Redesigning a nanobody against a YceD family protein

The target is a YceD family protein from unclassified Limnohabitans.

Target sequence: MQTPKNLHNLDIKAFAKAQTHLTGDTPVAAFERLAADCSGELTGHVSWVAQGAIDPEQRGKEDVWLHLEAKATVPLTCQRCLHPVPVALLIEQDFRFVADEATALAQDDASDEDLLVLEDSFDLMALIEDELLMGLPLVPMHEACLSERAPTSEEEEAILAEVKPNPFAVLASLKTGRH

Starting nanobody, numbered sequentially along the chain: EVQLVESGGGLVQAGDSLRLSCTASGRTSDIRATAWFRQAPGKEREFVSVIMWRSGLTDYADSVRGRFSISADSAKNTVYLQMNSLKPEDTAVYYCAVVPKSRKYITLDEKNAYHWGQGTQVTVSS

In silico complex, binder last:
């Protein structure tokens, strides 16, 4: 059972005890911090899965766990040509909730999963956004920007159709660049 | 460690369907996700679809969404790409690639895919 605001104010203990499985398809634009890093039109969505569990690895401690997967394609600014480049992000992370920050710090180095402090209210959407931000490349770039690729047959044909006996017409046509 | 074999490519007419297969062997327990990419002549290799093995989460490039469907058969270590309503612009070499479990945060591009298959040609005539 799902309510409209449950995902920003989730009872993570109940979620885990019920072994709740949620999926969602959230517009990129709804993630304010992620959207601020994007360029161009934001039409994409974040597809995500959240699965709660108690002690899924059978460690005997009955800890609260969350499994999160997410996929998004976001337009970032290519650092070479400064035009948008679609970047496909993929995340998969396990979280274990601990009683306090001291416990999280003490166990952090020994854990493959990320540790979160158990609180009365859990914001799943904020966590998804945090994980997507962690996955952003430091230097987004096209593999080859348009100016570095060979022209298509259509582009070649348009260039040749503009070529005339006047050599300056050829130079004028070469000034039109594309990305 | 991991070996990938694509199959199912061929020559078809616009509007036809094809089903590609990607079978993994070797250290298949290390696979987090399997993706399909494609590369048309003179173009960059582009993302087509992905499936996450643990959750079954799928995603698709906008150009194929609604026409292509990705699925997995864990018993056979095989991922399928069902391609319906094929168009001439779908003509490309299709590659499967795997993402290892050792990576938590990845961009799905050529440099981050860990192992690639050899590719299978799909040609759609008008």
């Amino acid at each position: 059972m799902q309510t409209p605001k449950n995902l920003h104010n989730l009872d993570i203990k109940a979620f885990a005890k019920a072994q709740t499985h949620l999926t969602g398809d959230t517009p990129v634009a709804a993630f304010e911090r992620l959207a601020a890093d994007c360029s161009g039109e934001l039409t994409g969505h974040v597809s995500w899965v959240a699965q709660g569990a108690i002690d899924p690895e059978q460690r005997g401690k009955e800890d609260v766990w969350l499994h999160l997967e997410a996929k998004a394609t976001v337009p970032l600014t290519c650092q070479r040509c400064l035009h948008p480049v679609p970047v496909a992000l993929l995340i998969e992370q396990d979280f274990r909730f601990v009683a306090d920050e001291a416990t999280a710090l003490a166990q952090d180095d020994a854990s493959d999963e990320d540790l979160l402090v158990l609180e009365d209210s859990f914001d799943l959407m904020a966590l998804i956004e945090d994980e997507l931000l962690m996955g952003l490349p430091l230097v987004p770039m096209h593999e080859a920007c348009l100016s570095e690729r060979a022209p298509t047959s259509e582009e070649e044909e348009a260039i040749l159709a503009e070529v005339k006996p006047n050599p300056f017409a050829v130079l004028a046509s070469l000034k039109t660049g594309r990305h | 460690e991991v070996q990938l074999v694509e199959s199912g490519g061929g020559l078809v007419q616009a509007g036809d369907s094809l089903r590609l297969s990607c079978t993994a062997s070797g250290r298949t327990s290390d696979i987090r996700a399997t993706a399909w990419f494609r590369q048309a002549p003179g173009k960059e290799r582009e993302f087509v679809s992905v499936i996450m093995w643990r959750s079954g989460l799928t995603d698709y490039a906008d150009s194929v969404r609604g026409r292509f469907s990705i699925s997995a058969d864990s018993a056979k270590n095989t991922v399928y790409l069902q391609m319906n309503s094929l168009k001439p612009e779908d003509t490309a070499v299709y590659y499967c690639a795997v993402v290892p479990k050792s990576r938590k945060y990845i961009t799905l591009d050529e440099k981050n895919a860990y192992h690639w298959g050899q590719g299978t040609q799909v040609t759609v005539s008008s």

Every structure and binding outcome here comes from computation rather than experiment.

Step 1. Q: Binder R54 hydrogen-bonds to target H67 and forms a salt bridge with D94, S55 hydrogen-bonds to target E69, and D59 pairs with target K71. In CDR3, Y105 rests on target I91, E131, M134 and G135. Is binding gained or reduced with R54A/S55I/D59N/Y105M? A: Sharply reduced, in the prediction, and no reliable pose emerges. Losing two charges, a hydroxyl and an aromatic ring together is probably too much, though no single replacement can be blamed.

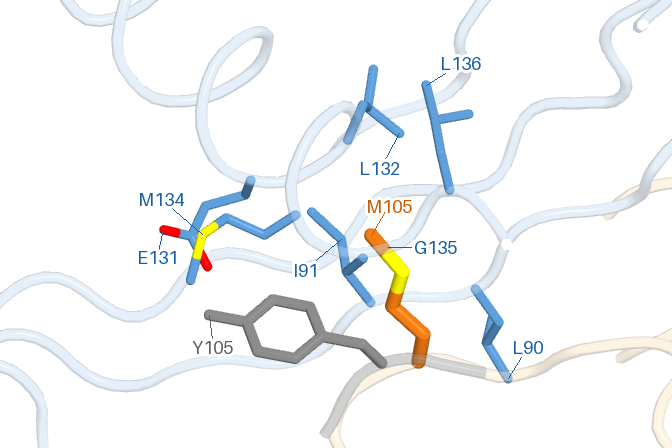
Y105M overlaid on the earlier pose near target I91, E131, M134 and G135, with the old side chain gray, the new one orange and target residues blue. Throughout, dashed lines are the polar contacts of just the one model drawn; a bond that most other predictions lack is treated as absent in the text.

Step 2. Q: Binder M52, in CDR2, lies against target E69, L90 and E92. Is M52L a neutral change? A: Yes, predicted binding is about the same, so the starting design remains the running best. Leucine keeps only the E92 contact, and the pose shifts. Binder R54 leaves target H67 while binder S55 gains hydrogen bonds to target E92, which may offset the losses.

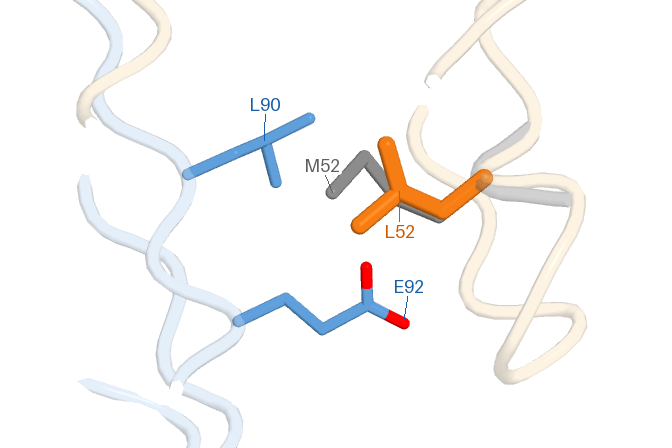
M52L beside target L90 and E92, with the old binder overlaid on the new pose.

Step 3. Q: Binder S55 touches target V49 and E69, L57 covers target S47, V49 and E69, and L108 contacts target K71, A88 and L90. Does S55K/L57R/L108I improve on the running best? A: No, predicted binding declines steeply, with no dependable pose. Two long, positive side chains may fit poorly on this strand surface despite the nearby acid, but the branched isoleucine could also contribute.

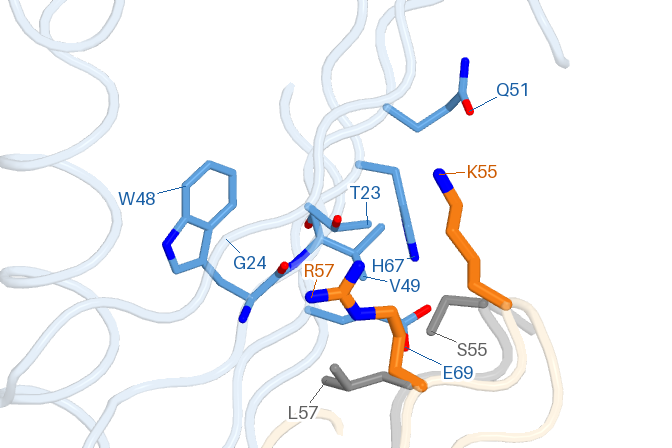
L57R and S55K overlaid on the earlier pose near target W48, V49, H67 and E69.

Step 4. Q: Binder L57 sits on target S47, V49 and E69, D59 pairs with target K71, and T107 meets target V87 and P137. Is binding gained or reduced with L57D/D59T/T107A? A: The prediction is a large reduction, and the complex cannot be placed with confidence. Plausibly, aspartate at 57 is repelled by target E69, while threonine at 59 gives up the salt bridge.

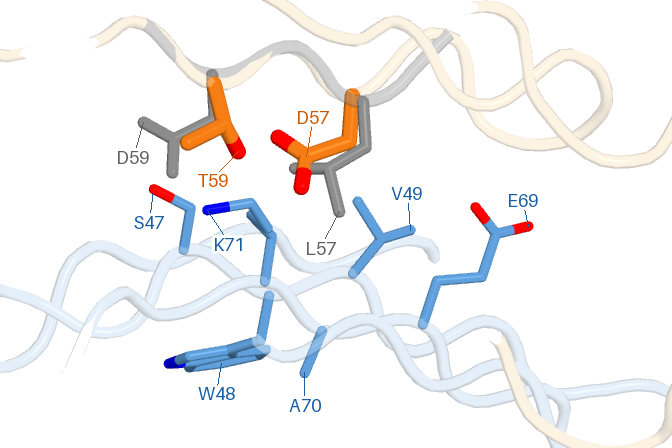
L57D and D59T overlaid on the earlier pose near target S47, V49, E69 and K71.

Step 5. Q: Binder R32, in CDR1, forms a salt bridge with target E92. L57 lies on target V49, Y105 on target I91 and M134, and L108 on target A88 and L90. Is R32T/L57F/Y105L/L108E neutral? A: No, it is predicted to be very detrimental, leaving no trustworthy pose. Putting a charge against the nonpolar A88 and L90 is one possible cause among four.

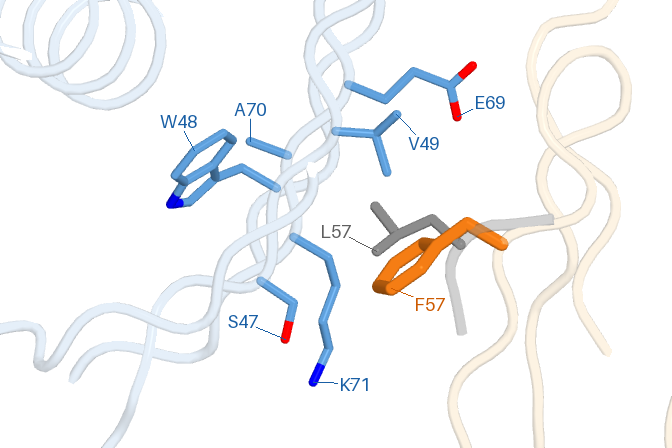
L57F near target S47, V49, E69 and K71.

Step 6. Q: Binder R32 both leans on target E92 and pairs with its charge. Does R32Y bind better than the running best? A: No, predicted binding declines, and the starting design still stands. Tyrosine touches E92 but forms neither a salt bridge nor a hydrogen bond. This suggests that the glutamate needs a polar partner, and that contact alone is a poor substitute.

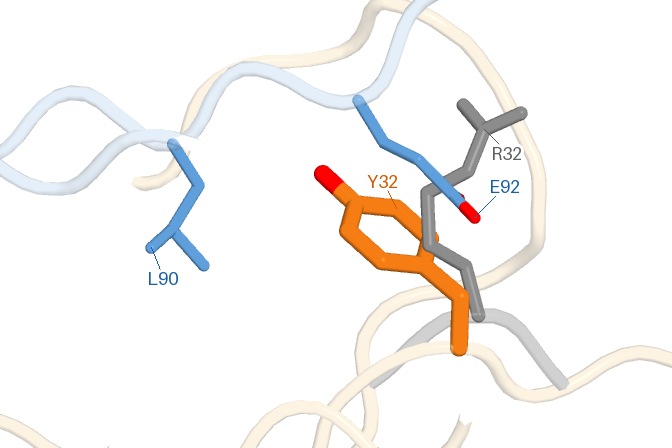
R32Y beside target L90 and E92.

Step 7. Q: Binder Y105 rests on target I91, E131, M134 and G135, and hydrogen-bonds to E131. Is binding gained or reduced with Y105F? A: Gained, according to the prediction, and this becomes the running best. Phenylalanine keeps all four packing partners without the hydrogen bond, while binder T107 loosens from target V87. The ring seems to matter more than the hydroxyl at this largely nonpolar site, though the contacts do not explain the gain itself.

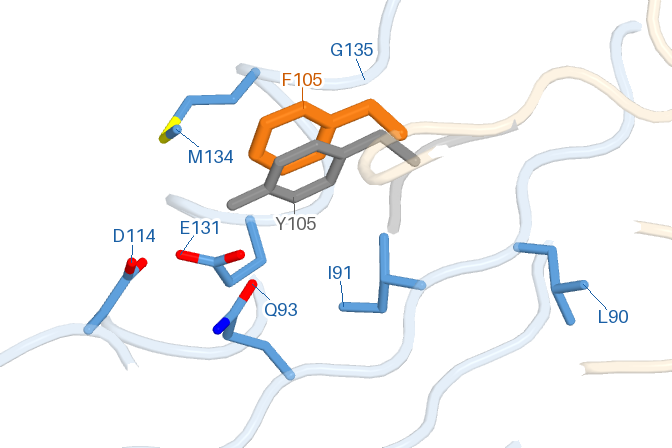
Y105F among target I91, E131, M134 and G135.

Step 8. Q: Binder V50 touches target K71, and L57 covers target S47, W48, V49 and E69. T107 only grazes the area around target P137, while L108 contacts target K71, A88 and L90. Is V50T/L57I/T107W/L108E neutral? A: No, predicted binding is far poorer and the pose is unresolved. As in step 5, glutamate at 108 is a suspect, and the bulky tryptophan may also lack room.

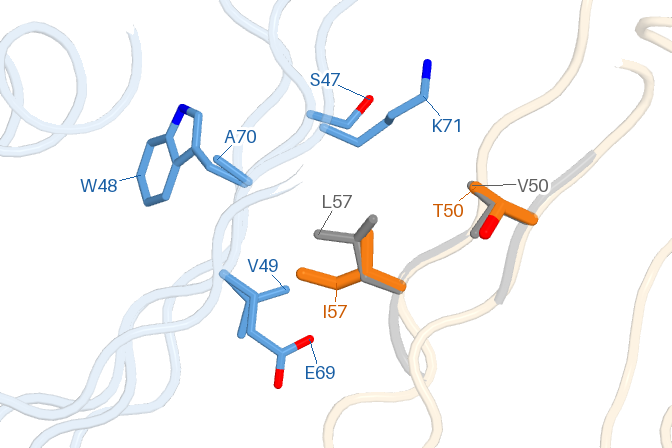
L57I and V50T overlaid on the earlier pose near target S47, V49, E69 and K71.

Step 9. Q: Binder R32 pairs with target E92, F105 occupies the site by target I91 and M134, and T107 brushes target V87 and P137. Does R32Q/F105Y/T107I improve on the running best? A: Yes, predicted binding improves, and all three are carried forward. Q32 hydrogen-bonds to target E92, the restored Y105 to target E131, and I107 settles against target V87 and P137. Target E92 also gains a salt bridge from binder R54 and a backbone bond from binder K104. Fuller nonpolar contact at 107 and continued polar support for E92 may both help, but their shares cannot be separated.

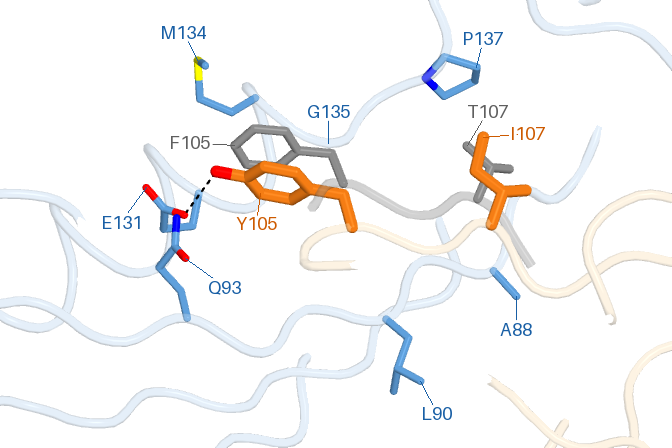
F105Y and T107I near target E131, M134, G135 and P137.

Step 10. Q: Binder L108 lies against target K71 and L90, and makes a backbone hydrogen bond with target A88. Is binding gained or reduced with L108P? A: Greatly reduced in the model, so the replacement is dropped. The pose shifts, P108 touches target P86 instead, and binder Q32 loses its bond to target E92. Proline has no backbone NH to donate, which may unsettle the pairing with the target strand in this design.

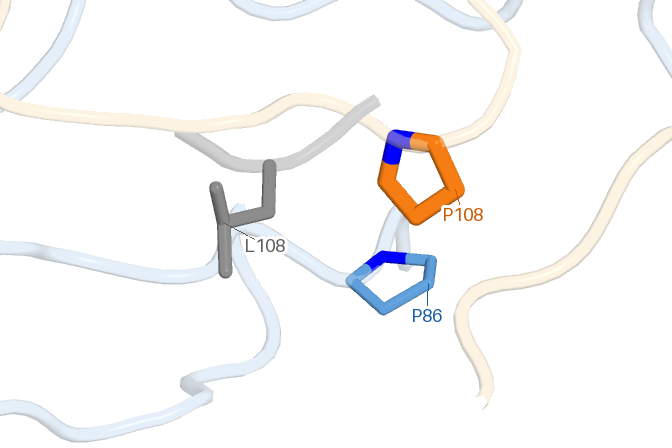
L108P beside target P86, with the old binder overlaid on the new pose.

Step 11. Q: Binder T58 skims target S47, and D59 bonds to target S47 and K71. L108 contacts target K71, A88 and L90, while A113 has no lasting target contact. Is T58S/D59E/L108P/A113F neutral? A: No, it is predicted to be beneficial, and all four enter the running best. S58 makes a backbone hydrogen bond to target K71. The longer E59 keeps the K71 salt bridge and reaches both the side chain and backbone of target T73. P108 now sits on target A88 and L90, and F113 makes no steady contact. The added CDR2 bonds may support a pose that accommodates proline. A replacement's effect alone evidently need not forecast how it fares in company.

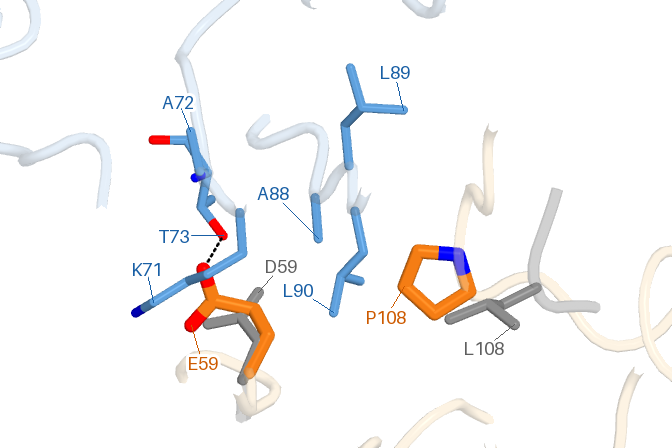
D59E and L108P near target K71, T73, A88 and L90, with the old binder overlaid on the new pose.

Step 12. Q: Binder V50 touches target L90, R54 rests on target H67, S55 bonds to target E69, and Y105 lies on target I91, M134 and G135. Does V50E/R54K/S55K/Y105S improve on the running best? A: No, predicted binding falls a long way, without a credible pose. Likely causes include a charge beside L90, crowding at 55 and the missing ring at 105.

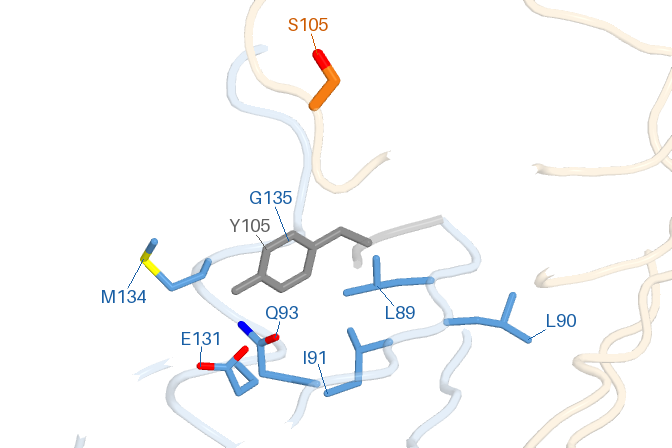
Y105S overlaid on the earlier pose near target I91, E131, M134 and G135.

Step 13. Q: Binder S55 contacts target V49 and E69, E59 holds target K71 and T73, and I107 lies on target P137. Is binding gained or reduced with S55H/E59D/I107K? A: Heavily reduced, as computed, and no convincing complex forms. Histidine may be too large for the serine's place, aspartate has less reach, and lysine brings charge to a nonpolar contact.

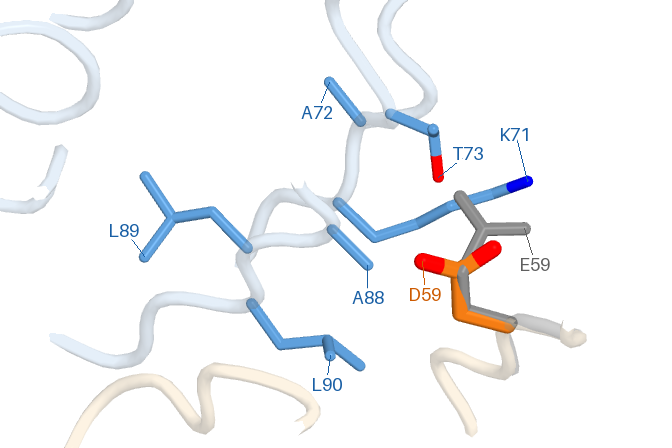
E59D overlaid on the earlier pose near target K71, T73, A88 and L90.

Step 14. Q: Binder Q32 bonds to target E92, M52 touches target L90 and E92, L57 spans target S47, V49 and E69 through K71, and E59 holds target K71 and T73. Is Q32R/M52L/L57I/E59D neutral? A: Yes, predicted binding is on a par, and the running best stays. L52 keeps both contacts, I57 touches only target E69, and D59 rests on target K71 and L90 without the polar bonds. New salt bridges, from binder R32 to target E92 and binder R54 to target D94, may compensate. Since E59D is tolerated here, the other two replacements look likelier culprits in step 13.

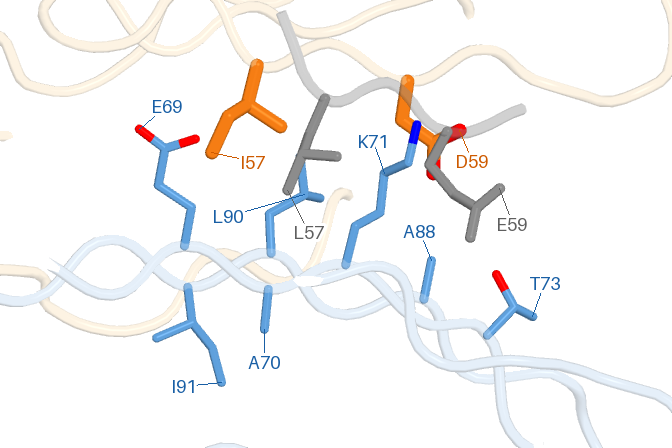
L57I and E59D near target E69, K71, T73 and L90.

Step 15. Q: Binder R54 rests on target H67, Y105 sits by target I91 and M134 and bonds to E131, and I106 pairs backbone to backbone with target L90. Does R54T/Y105F/I106K improve on the running best? A: No, predicted binding is far weaker, and no pose is assured. Y105F helped alone in step 7, so suspicion falls on the shortened side chain at 54 or the new charge near L90.

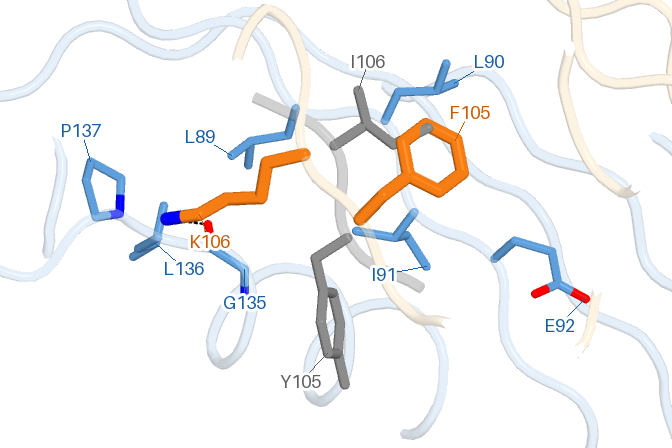
Y105F and I106K near target L90, I91, G135 and P137.

The best design overall comes from step 11. It carries R32Q/T58S/D59E/T107I/L108P/A113F, has a confidently modelled interface, and is predicted to bind far better than the starting nanobody.

Final sequence: EVQLVESGGGLVQAGDSLRLSCTASGRTSDIQATAWFRQAPGKEREFVSVIMWRSGLSEYADSVRGRFSISADSAKNTVYLQMNSLKPEDTAVYYCAVVPKSRKYIIPDEKNFYHWGQGTQVTVSS

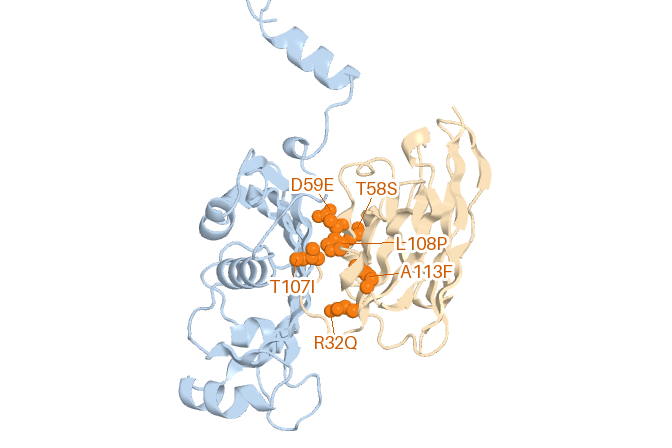
The final complex, with the target pale blue, the binder pale orange and side chains that differ from the start as orange spheres.

What does this target want from a binder? The predictions favor a CDR3 that pairs through the backbone of binder 104 and 106 with target E92 and L90. They favor an aromatic ring at binder 105, tyrosine or phenylalanine, against target I91, M134 and G135. Nonpolar residues suit binder 107, on target P137, and 108, on target A88 and L90, although proline at 108 succeeds only alongside the other step 11 replacements.

Target E92 appears to prefer a polar partner, glutamine or arginine, at binder 32. In CDR2, the favored designs have methionine or leucine at 52, arginine at 54, serine at 55 by target E69, an aliphatic residue at 57, and an acid at 59 by target K71, where glutamate also reaches T73.

The predictions argue against tyrosine at 32. They also caution against larger residues at 55, loss of the ring at 105, and charges at 50, 57 or 106 through 108, though these warnings rest on combined replacements and are less certain.